Q: The target is the bacterial ATP-dependent Clp protease adapter protein ClpS: MANDPREREDHEGDLATQKKRKVEKVRRYKVLLHNDNYTTMEFVVLVLVKFFHRTDTEATHIMLSVHHKGSGVAGVYTKDVAETKVTQVQSFARQHGMPLRLSAEPE

The starting nanobody, numbered sequentially along its chain, is: EVQLVESGGGLVQPGGSLTLSCAASGFTSSIDAMAWYRQAPGKKRELVAFILRSGITYYMDSVKGRFTISRDNAKNSVYLQMNSLRAEDTAVYYCAATPSLNRADSWGQGTLVTVSS

A model of the two together, with the target as the first chain:
Amino acid sequence: MANDPREREDHEGDLATQKKRKVEKVRRYKVLLHNDNYTTMEFVVLVLVKFFHRTDTEATHIMLSVHHKGSGVAGVYTKDVAETKVTQVQSFARQHGMPLRLSAEPE
Amino acid sequence: EVQLVESGGGLVQPGGSLTLSCAASGFTSSIDAMAWYRQAPGKKRELVAFILRSGITYYMDSVKGRFTISRDNAKNSVYLQMNSLRAEDTAVYYCAATPSLNRADSWGQGTLVTVSS
Repeated sequence: MANDPREREDHEGDLATQKKRKVEKVRRYKVLLHNDNYTTMEFVVLVLVKFFHRTDTEATHIMLSVHHKGSGVAGVYTKDVAETKVTQVQSFARQHGMPLRLSAEPE
Repeated sequence: EVQLVESGGGLVQPGGSLTLSCAASGFTSSIDAMAWYRQAPGKKRELVAFILRSGITYYMDSVKGRFTISRDNAKNSVYLQMNSLRAEDTAVYYCAATPSLNRADSWGQGTLVTVSS
């Protein structure tokens, strides 16, 4: 009568693992560039390479979308990263005398 | 007041070559981008190639490897070397100059290129 069959190993590790997997999905935000009358095409290409890690070819295609369509997608990120990119790049633009505007919008 | 003058269009046989030239004047500041567009009968005007002051270039897929864009920043001039011409390249070619990101390109009157046997 010394053994209690009700004692079993808990699976708390398995539950925590499953909870972590469920939390990994986050909403994504597009960072958009918008055209204006004063920002140069050269500067937009520079920004896309420097801050969004685009190749010259990718940056050129995105810049052309801004020129022809009024806006272009610079990248897709989590909300906090997208908002940080908007602030960082707009600050950089102002330091260079460019009125370039960016926005973060849900994908 | 901004003026763009194209030259170099003409009639050429398939497989032939032409060089288009465009000189821009009347700008008060540096030109950001210079470009060539073309418009065939019944089609929308399409971007063929452009070049930035730094020398970064773009070509539409159908002309890549056959056309070469270049510019002379001191003269505000742009050139399009067109090799291995095909009937589908037949169009009026327009020079464009853009001082900034906005959509208001300055345009030339165009030069006709006809590729015909």

A: Every structure and binding change discussed here is a computer prediction, not a measurement.

Q: Is Leu101Tyr with Arg103Tyr, both in the binder's CDR3, worth synthesizing for tighter binding?

A: No, it is predicted to bind far worse. Leu101 nestles among the target's Met41, Val44, Met63 and Val66, while Arg103 only grazes target His67. The variant cannot be placed reliably, and neither swap can be blamed individually.

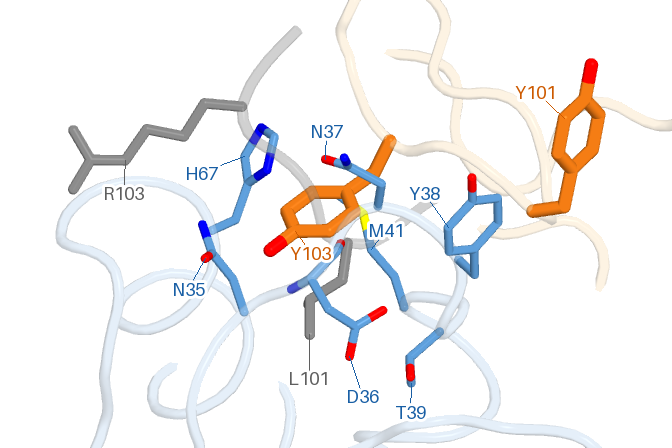
Leu101Tyr and Arg103Tyr overlaid on the earlier pose, with old side chains gray, new ones orange and target residues, including Asn35, Met41 and His67, blue. Here and below, any dashes link polar atoms that lie close in one sampled model; only those that persist from model to model count as bonds in the text.

Q: Tighter or looser after Tyr58Arg in CDR2 with Leu101Asn?

A: Neither, really, as modelled. Arg58 keeps tyrosine's contacts with target Thr60 and His61 and adds a hydrogen bond to His61. Asn101 leaves the hydrophobic pocket and the binder shifts. New hydrogen bonds to target Glu42 and Asn35 may compensate.

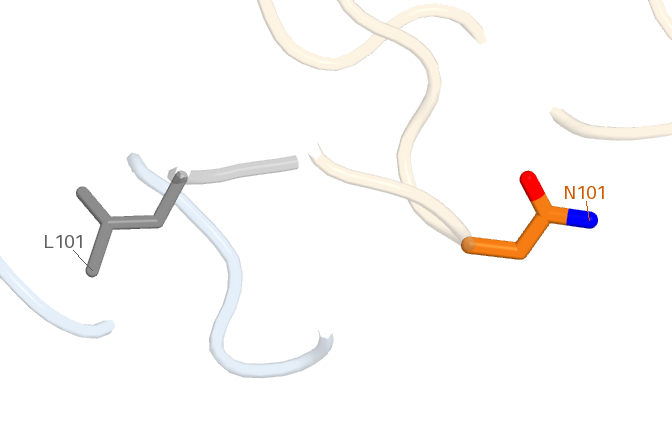
Leu101Asn, with the old binder overlaid on the new pose and no target residue near enough to draw.

Q: If we introduce Asp32Val in CDR1, should the binder improve?

A: No, expect a decline. Asp32 hydrogen-bonds to the backbone of target Met41 and Glu42. Valine's side chain cannot, which may explain why no dependable pose emerges.

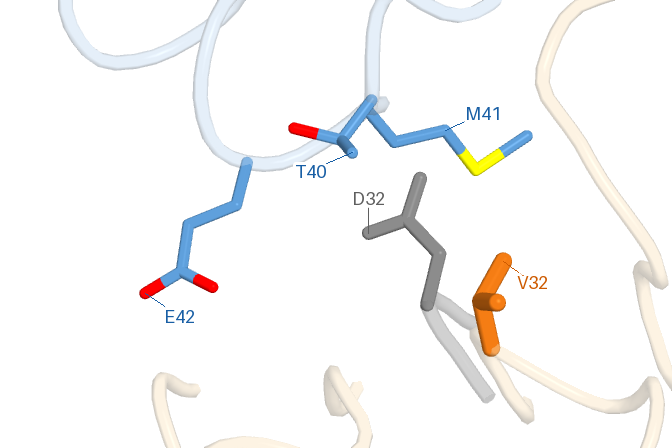
Asp32Val beside target Thr40, Met41 and Glu42.

Q: I only have budget for improvements. Does Leu52Ala in CDR2 qualify?

A: It doesn't; predicted binding falls sharply. Leu52 rests against target Met41, Glu42 and Val45. Alanine is probably too short to cover that patch, and the binder's placement becomes uncertain.

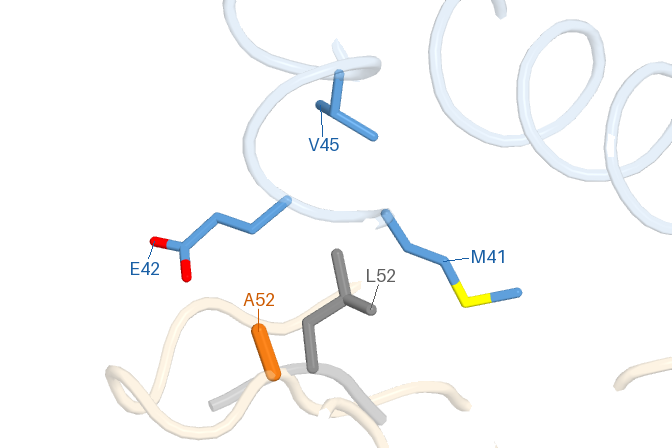
Leu52Ala beside target Met41, Glu42 and Val45.

Q: Rate Tyr58Thr: helps, hurts, or neutral?

A: Neutral, by prediction. Threonine trades contact with target His61 for Thr57 and hydrogen-bonds to Thr60, so the ring seems dispensable. The starting design remains the incumbent, the best so far and the basis for the next step.

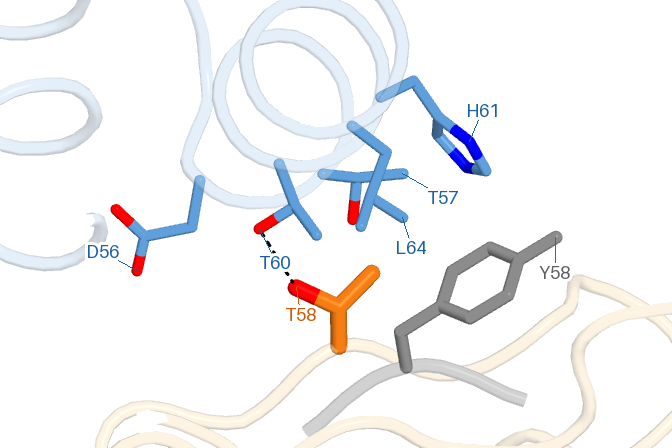
Tyr58Thr beside target Thr57, Thr60 and His61.

Q: Is Tyr58Phe with Asn102Gly in CDR3 worth making?

A: Yes, likely worth it; predicted binding improves. Phe58 adds target Thr57 to its contacts with Thr60 and His61. Gly102 gives up asparagine's packing and its hydrogen bond to target Asn37, but keeps the backbone bond to Asp36. Either swap could be responsible, and both enter the incumbent.

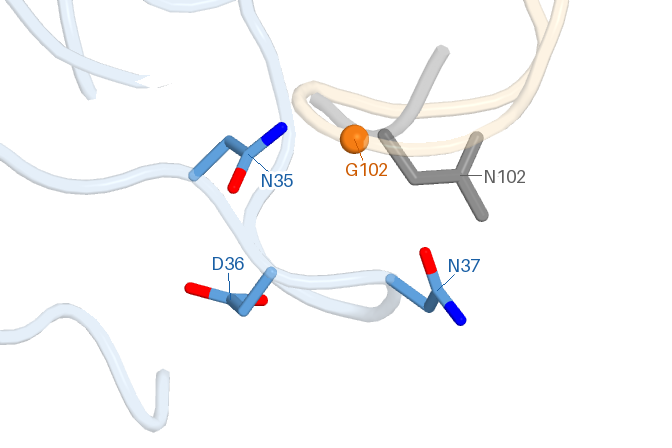
Asn102Gly beside target Asn35, Asp36 and Asn37.

Q: Tighter or looser after Phe58Gln?

A: Tighter, as modelled. Glutamine loses the ring's contact with target Thr57 but still lies against Thr60 and His61, now hydrogen-bonding to His61. An amide plausibly suits this polar stretch of helix. Gln58 carries forward.

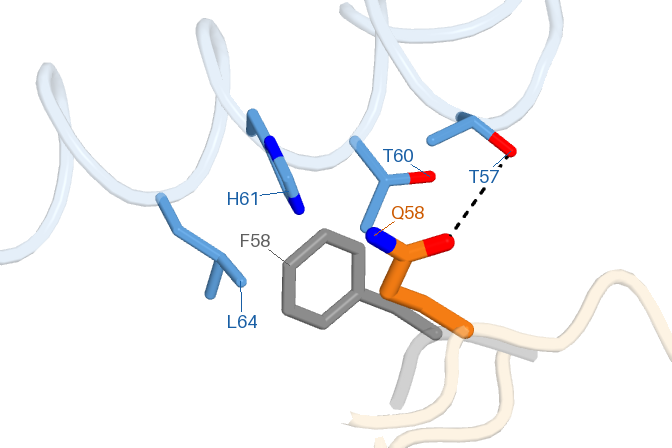
Phe58Gln beside target Thr57, Thr60, His61 and Leu64.

Q: Should we expect improvement from Phe50Arg in CDR2 with Arg103Lys?

A: No, expect a decline. Phe50 covers target Met41, Thr60, Met63 and Leu64, whereas arginine reaches only Leu64. Lys103 keeps the contact with target Asn37, but binder Asp105 loses its hydrogen bond to target His67. Putting a charge on a largely hydrophobic surface is the likelier cause, though this step doesn't isolate it.

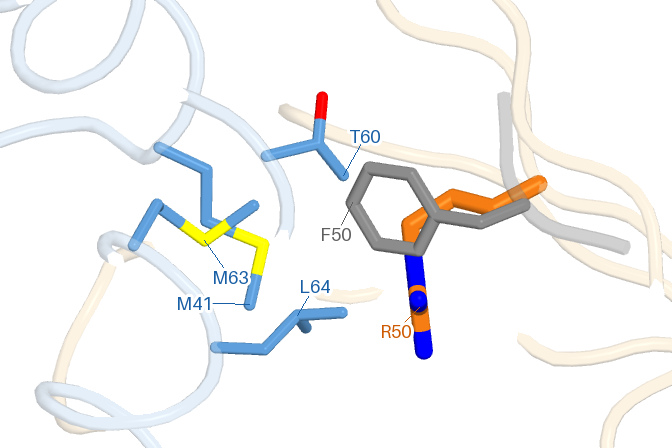
Phe50Arg beside target Met41, Thr60, Met63 and Leu64.

Q: Does Asp32His with Asp105Pro in CDR3 qualify for my budget?

A: It doesn't; computed binding drops steeply. The aspartates' hydrogen bonds to the target's Met41 backbone and His67 both vanish, leaving His32 against target Thr40 and Pro105 against Met41. The binder shifts, and its Phe50 comes off target Thr60 and Leu64.

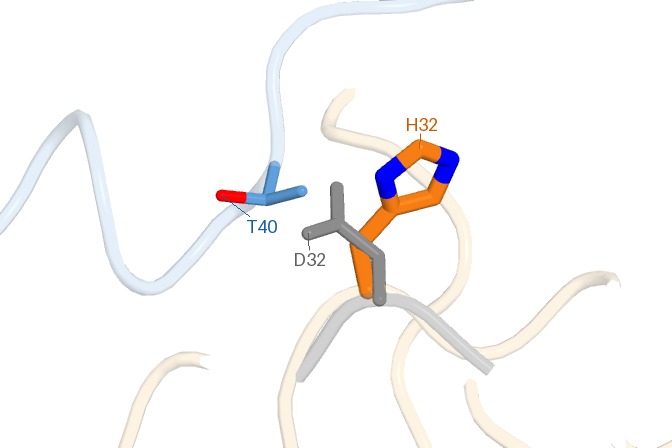
Asp32His near target Thr40, with the old binder overlaid on the new pose.

Q: How would you rate Ser100Phe with Gly102Ile, both in CDR3?

A: The pair hurts badly in the prediction, leaving no trustworthy pose. Ser100 and Gly102 hydrogen-bond to the target backbone at Asn37 and Asp36, respectively. Bulky side chains may prevent that close approach.

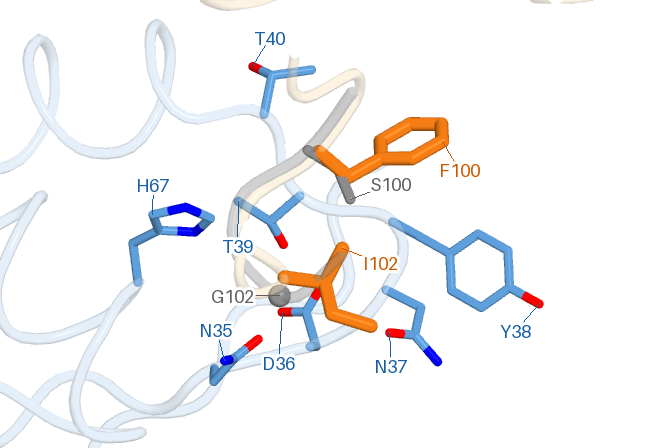
Ser100Phe and Gly102Ile beside the target loop from Asn35 to Thr40.

Q: Is Gly102Lys alone worth synthesizing?

A: No, it is expected to bind far worse. Its backbone hydrogen bond moves from target Asp36 to Asn37, suggesting that a long side chain disturbs how the loops pair.

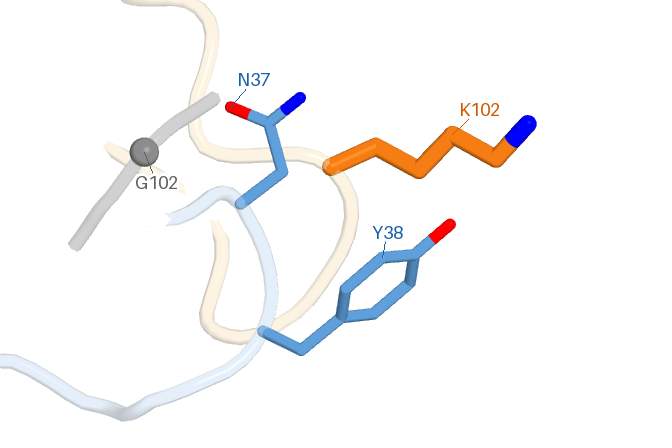
Gly102Lys near target Asn37 and Tyr38, with the old binder overlaid on the new pose.

Q: Tighter or looser after Arg103Glu?

A: Looser, by prediction. Arginine leans on target Asn37, while glutamate merely brushes Asn37 and His67. The charge reverses, but these contacts don't clearly explain the decline.

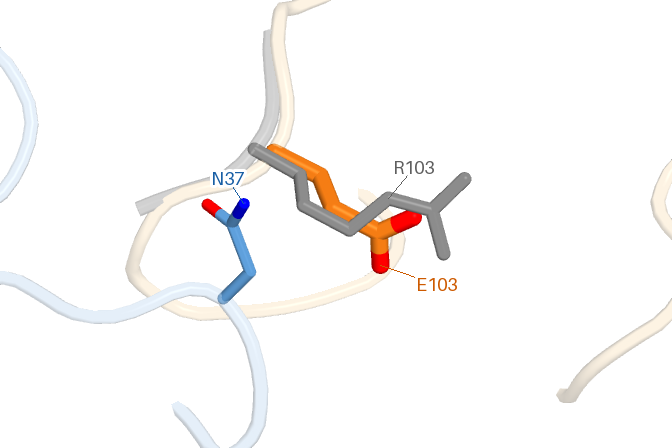
Arg103Glu beside target Asn37.

Q: If we introduce Leu101Tyr by itself, should the binder improve?

A: No, expect a large decline. Tyrosine sits against target Tyr38, outside leucine's pocket, and binder Ser100 and Gly102 lose their hydrogen bonds to the target loop. Its shape or polar hydroxyl may fit the pocket poorly.

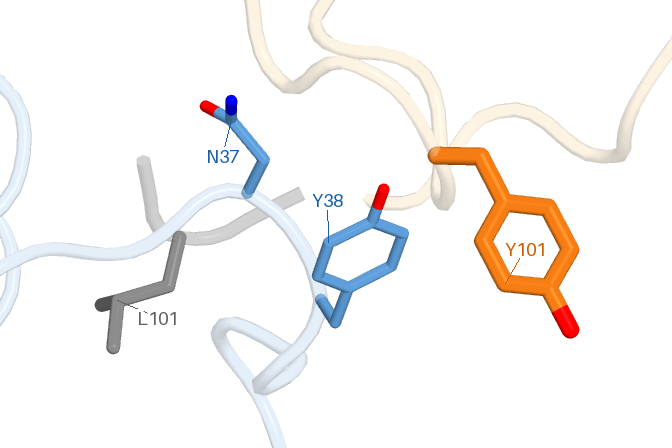
Leu101Tyr near target Asn37 and Tyr38, with the old binder overlaid on the new pose.

Q: Does Leu52Thr with Gln58Phe earn a place in my budget?

A: It doesn't; modelled binding is far weaker. Thr52 hydrogen-bonds to target Glu42 but loses Val45, Phe58 forfeits the bond to target His61, and binder Phe50 leaves target Leu64. Reversing the earlier gain at 58 probably contributes, as may the smaller side chain at 52.

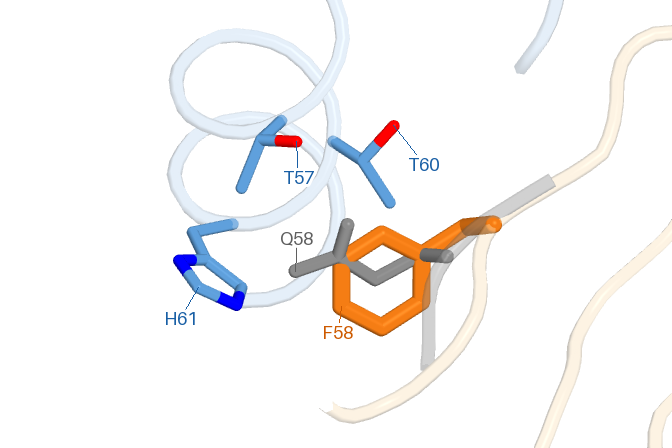
Gln58Phe beside target Thr57, Thr60 and His61.

Q: Rate Asp32Asn with Leu101Thr: helps, hurts, or neutral?

A: Hurts greatly, as computed, with no reliable placement to inspect. Asparagine removes the charge facing the target's Met41 backbone, and threonine offers the pocket less hydrophobic surface. Either could matter.

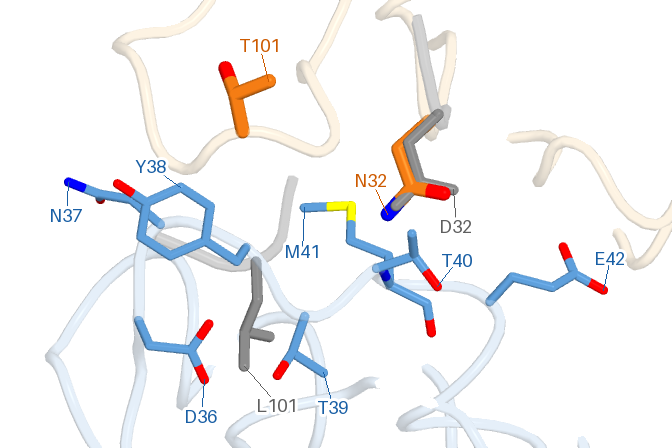
Asp32Asn and Leu101Thr overlaid on the earlier pose, beside target residues Asp36 through Glu42.

Q: Is Asp32Pro with Leu101Ile worth making?

A: No, it is predicted to bind worse. Isoleucine stays in the pocket and preserves leucine's backbone bonds to target Thr39 and His67. Pro32 makes no lasting contact, and binder Ser54 loses a hydrogen bond to target Glu42. That points toward proline without proving it responsible.

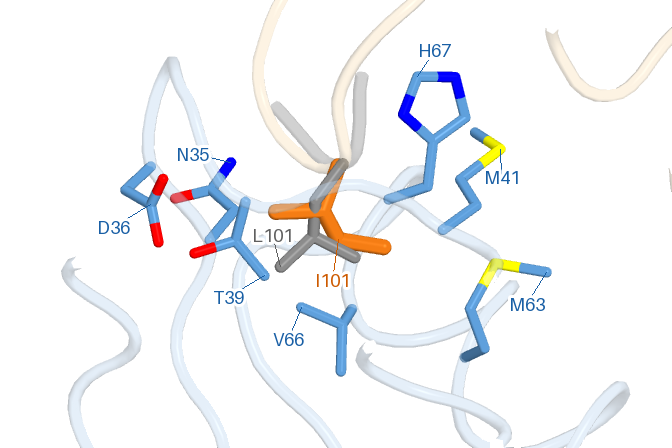
Leu101Ile among target Thr39, Met41, Met63, Val66 and His67.

Q: Tighter or looser after Ser54Gly in CDR2 with Leu101Thr?

A: Much looser, as modelled. Gly54 keeps a backbone bond to target Glu42 but lacks serine's side-chain bond. Thr101 lies outside the pocket, just skimming target Asn37. The pose moves, and binder Ser100 and Gly102 lose their bonds to the target loop.

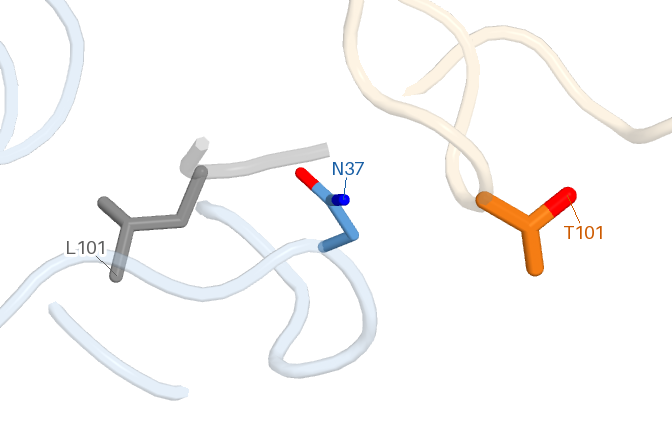
Leu101Thr near target Asn37, with the old binder overlaid on the new pose.

Q: Should we expect improvement from Thr98Gln with Ser100Tyr in CDR3?

A: No, expect a steep decline. In the incumbent, Thr98 touches target Met41 and Ser100 bonds to the target's Asn37 backbone. Larger replacements may crowd the interface, but there is no convincing pose to confirm it.

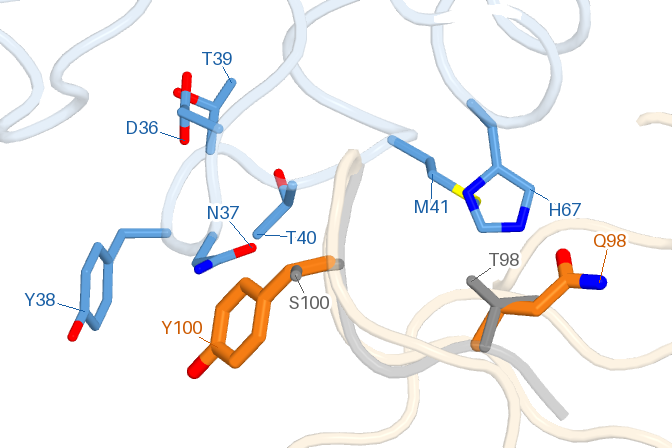
Thr98Gln and Ser100Tyr beside target Asn37, Tyr38, Met41 and His67.

Q: Does Leu101Trp with Arg103Glu qualify for my budget?

A: It qualifies; predicted binding goes up, and both swaps are kept. Tryptophan occupies leucine's pocket, also reaches target His34, Met41 and Leu100, and hydrogen-bonds to the target's Met63 backbone. Glu103 touches target Asn37 as arginine does, while binder Ser100 loses its hydrogen bond there. Since Arg103Glu alone is unfavorable, the gain probably comes from tryptophan filling the pocket and finding a partner for its ring NH.

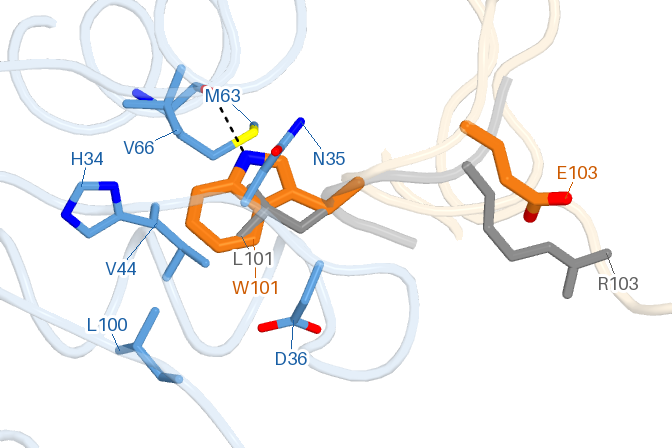
Leu101Trp and Arg103Glu with target His34, Val44, Met63, Val66 and Leu100.

Q: Which design comes out best overall?

A: The one carrying Tyr58Gln, Leu101Trp, Asn102Gly and Arg103Glu, predicted to bind far better than the start: EVQLVESGGGLVQPGGSLTLSCAASGFTSSIDAMAWYRQAPGKKRELVAFILRSGITQYMDSVKGRFTISRDNAKNSVYLQMNSLRAEDTAVYYCAATPSWGEADSWGQGTLVTVSS

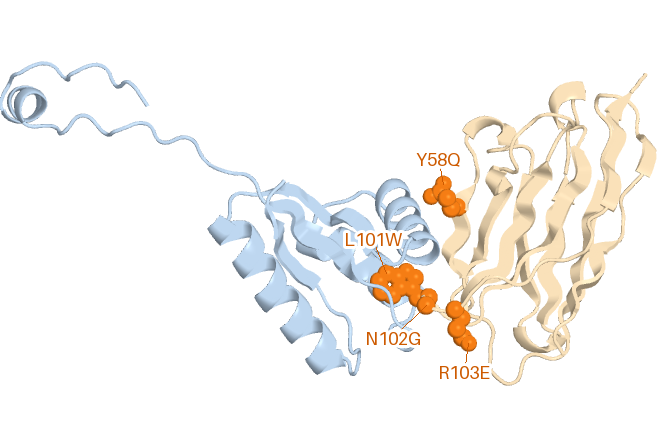
The final complex, with the target pale blue, the binder pale orange and side chains that differ from the start as orange spheres.

Q: What does this target want from a binder?

A: The predictions favor a hydrophobic anchor at binder position 101, ideally tryptophan, in the pocket lined by target Met41, Val44, Met63 and Val66. Size alone isn't enough, since tyrosine fares badly. So do the pairs containing threonine there, although one containing asparagine breaks even in a shifted pose.

Around that anchor, they favor hydrophobic Phe50 and Leu52 on the binder against the target's helices, and small Ser100 and Gly102 beside its loop. The binder's Asp32 and Asp105 supply hydrogen bonds to the target's Met41 backbone and His67. Binder position 58 is more tolerant, with glutamine preferred; in the final model it bonds to target Thr57 rather than His61.

The predictions argue against shortening Leu52, replacing Asp32 or putting lysine at 102, and Glu103 shows no benefit of its own. Arginine at 50, proline at 105 and bulk at 98 or 100 also look unfavorable, though that evidence comes only from paired swaps.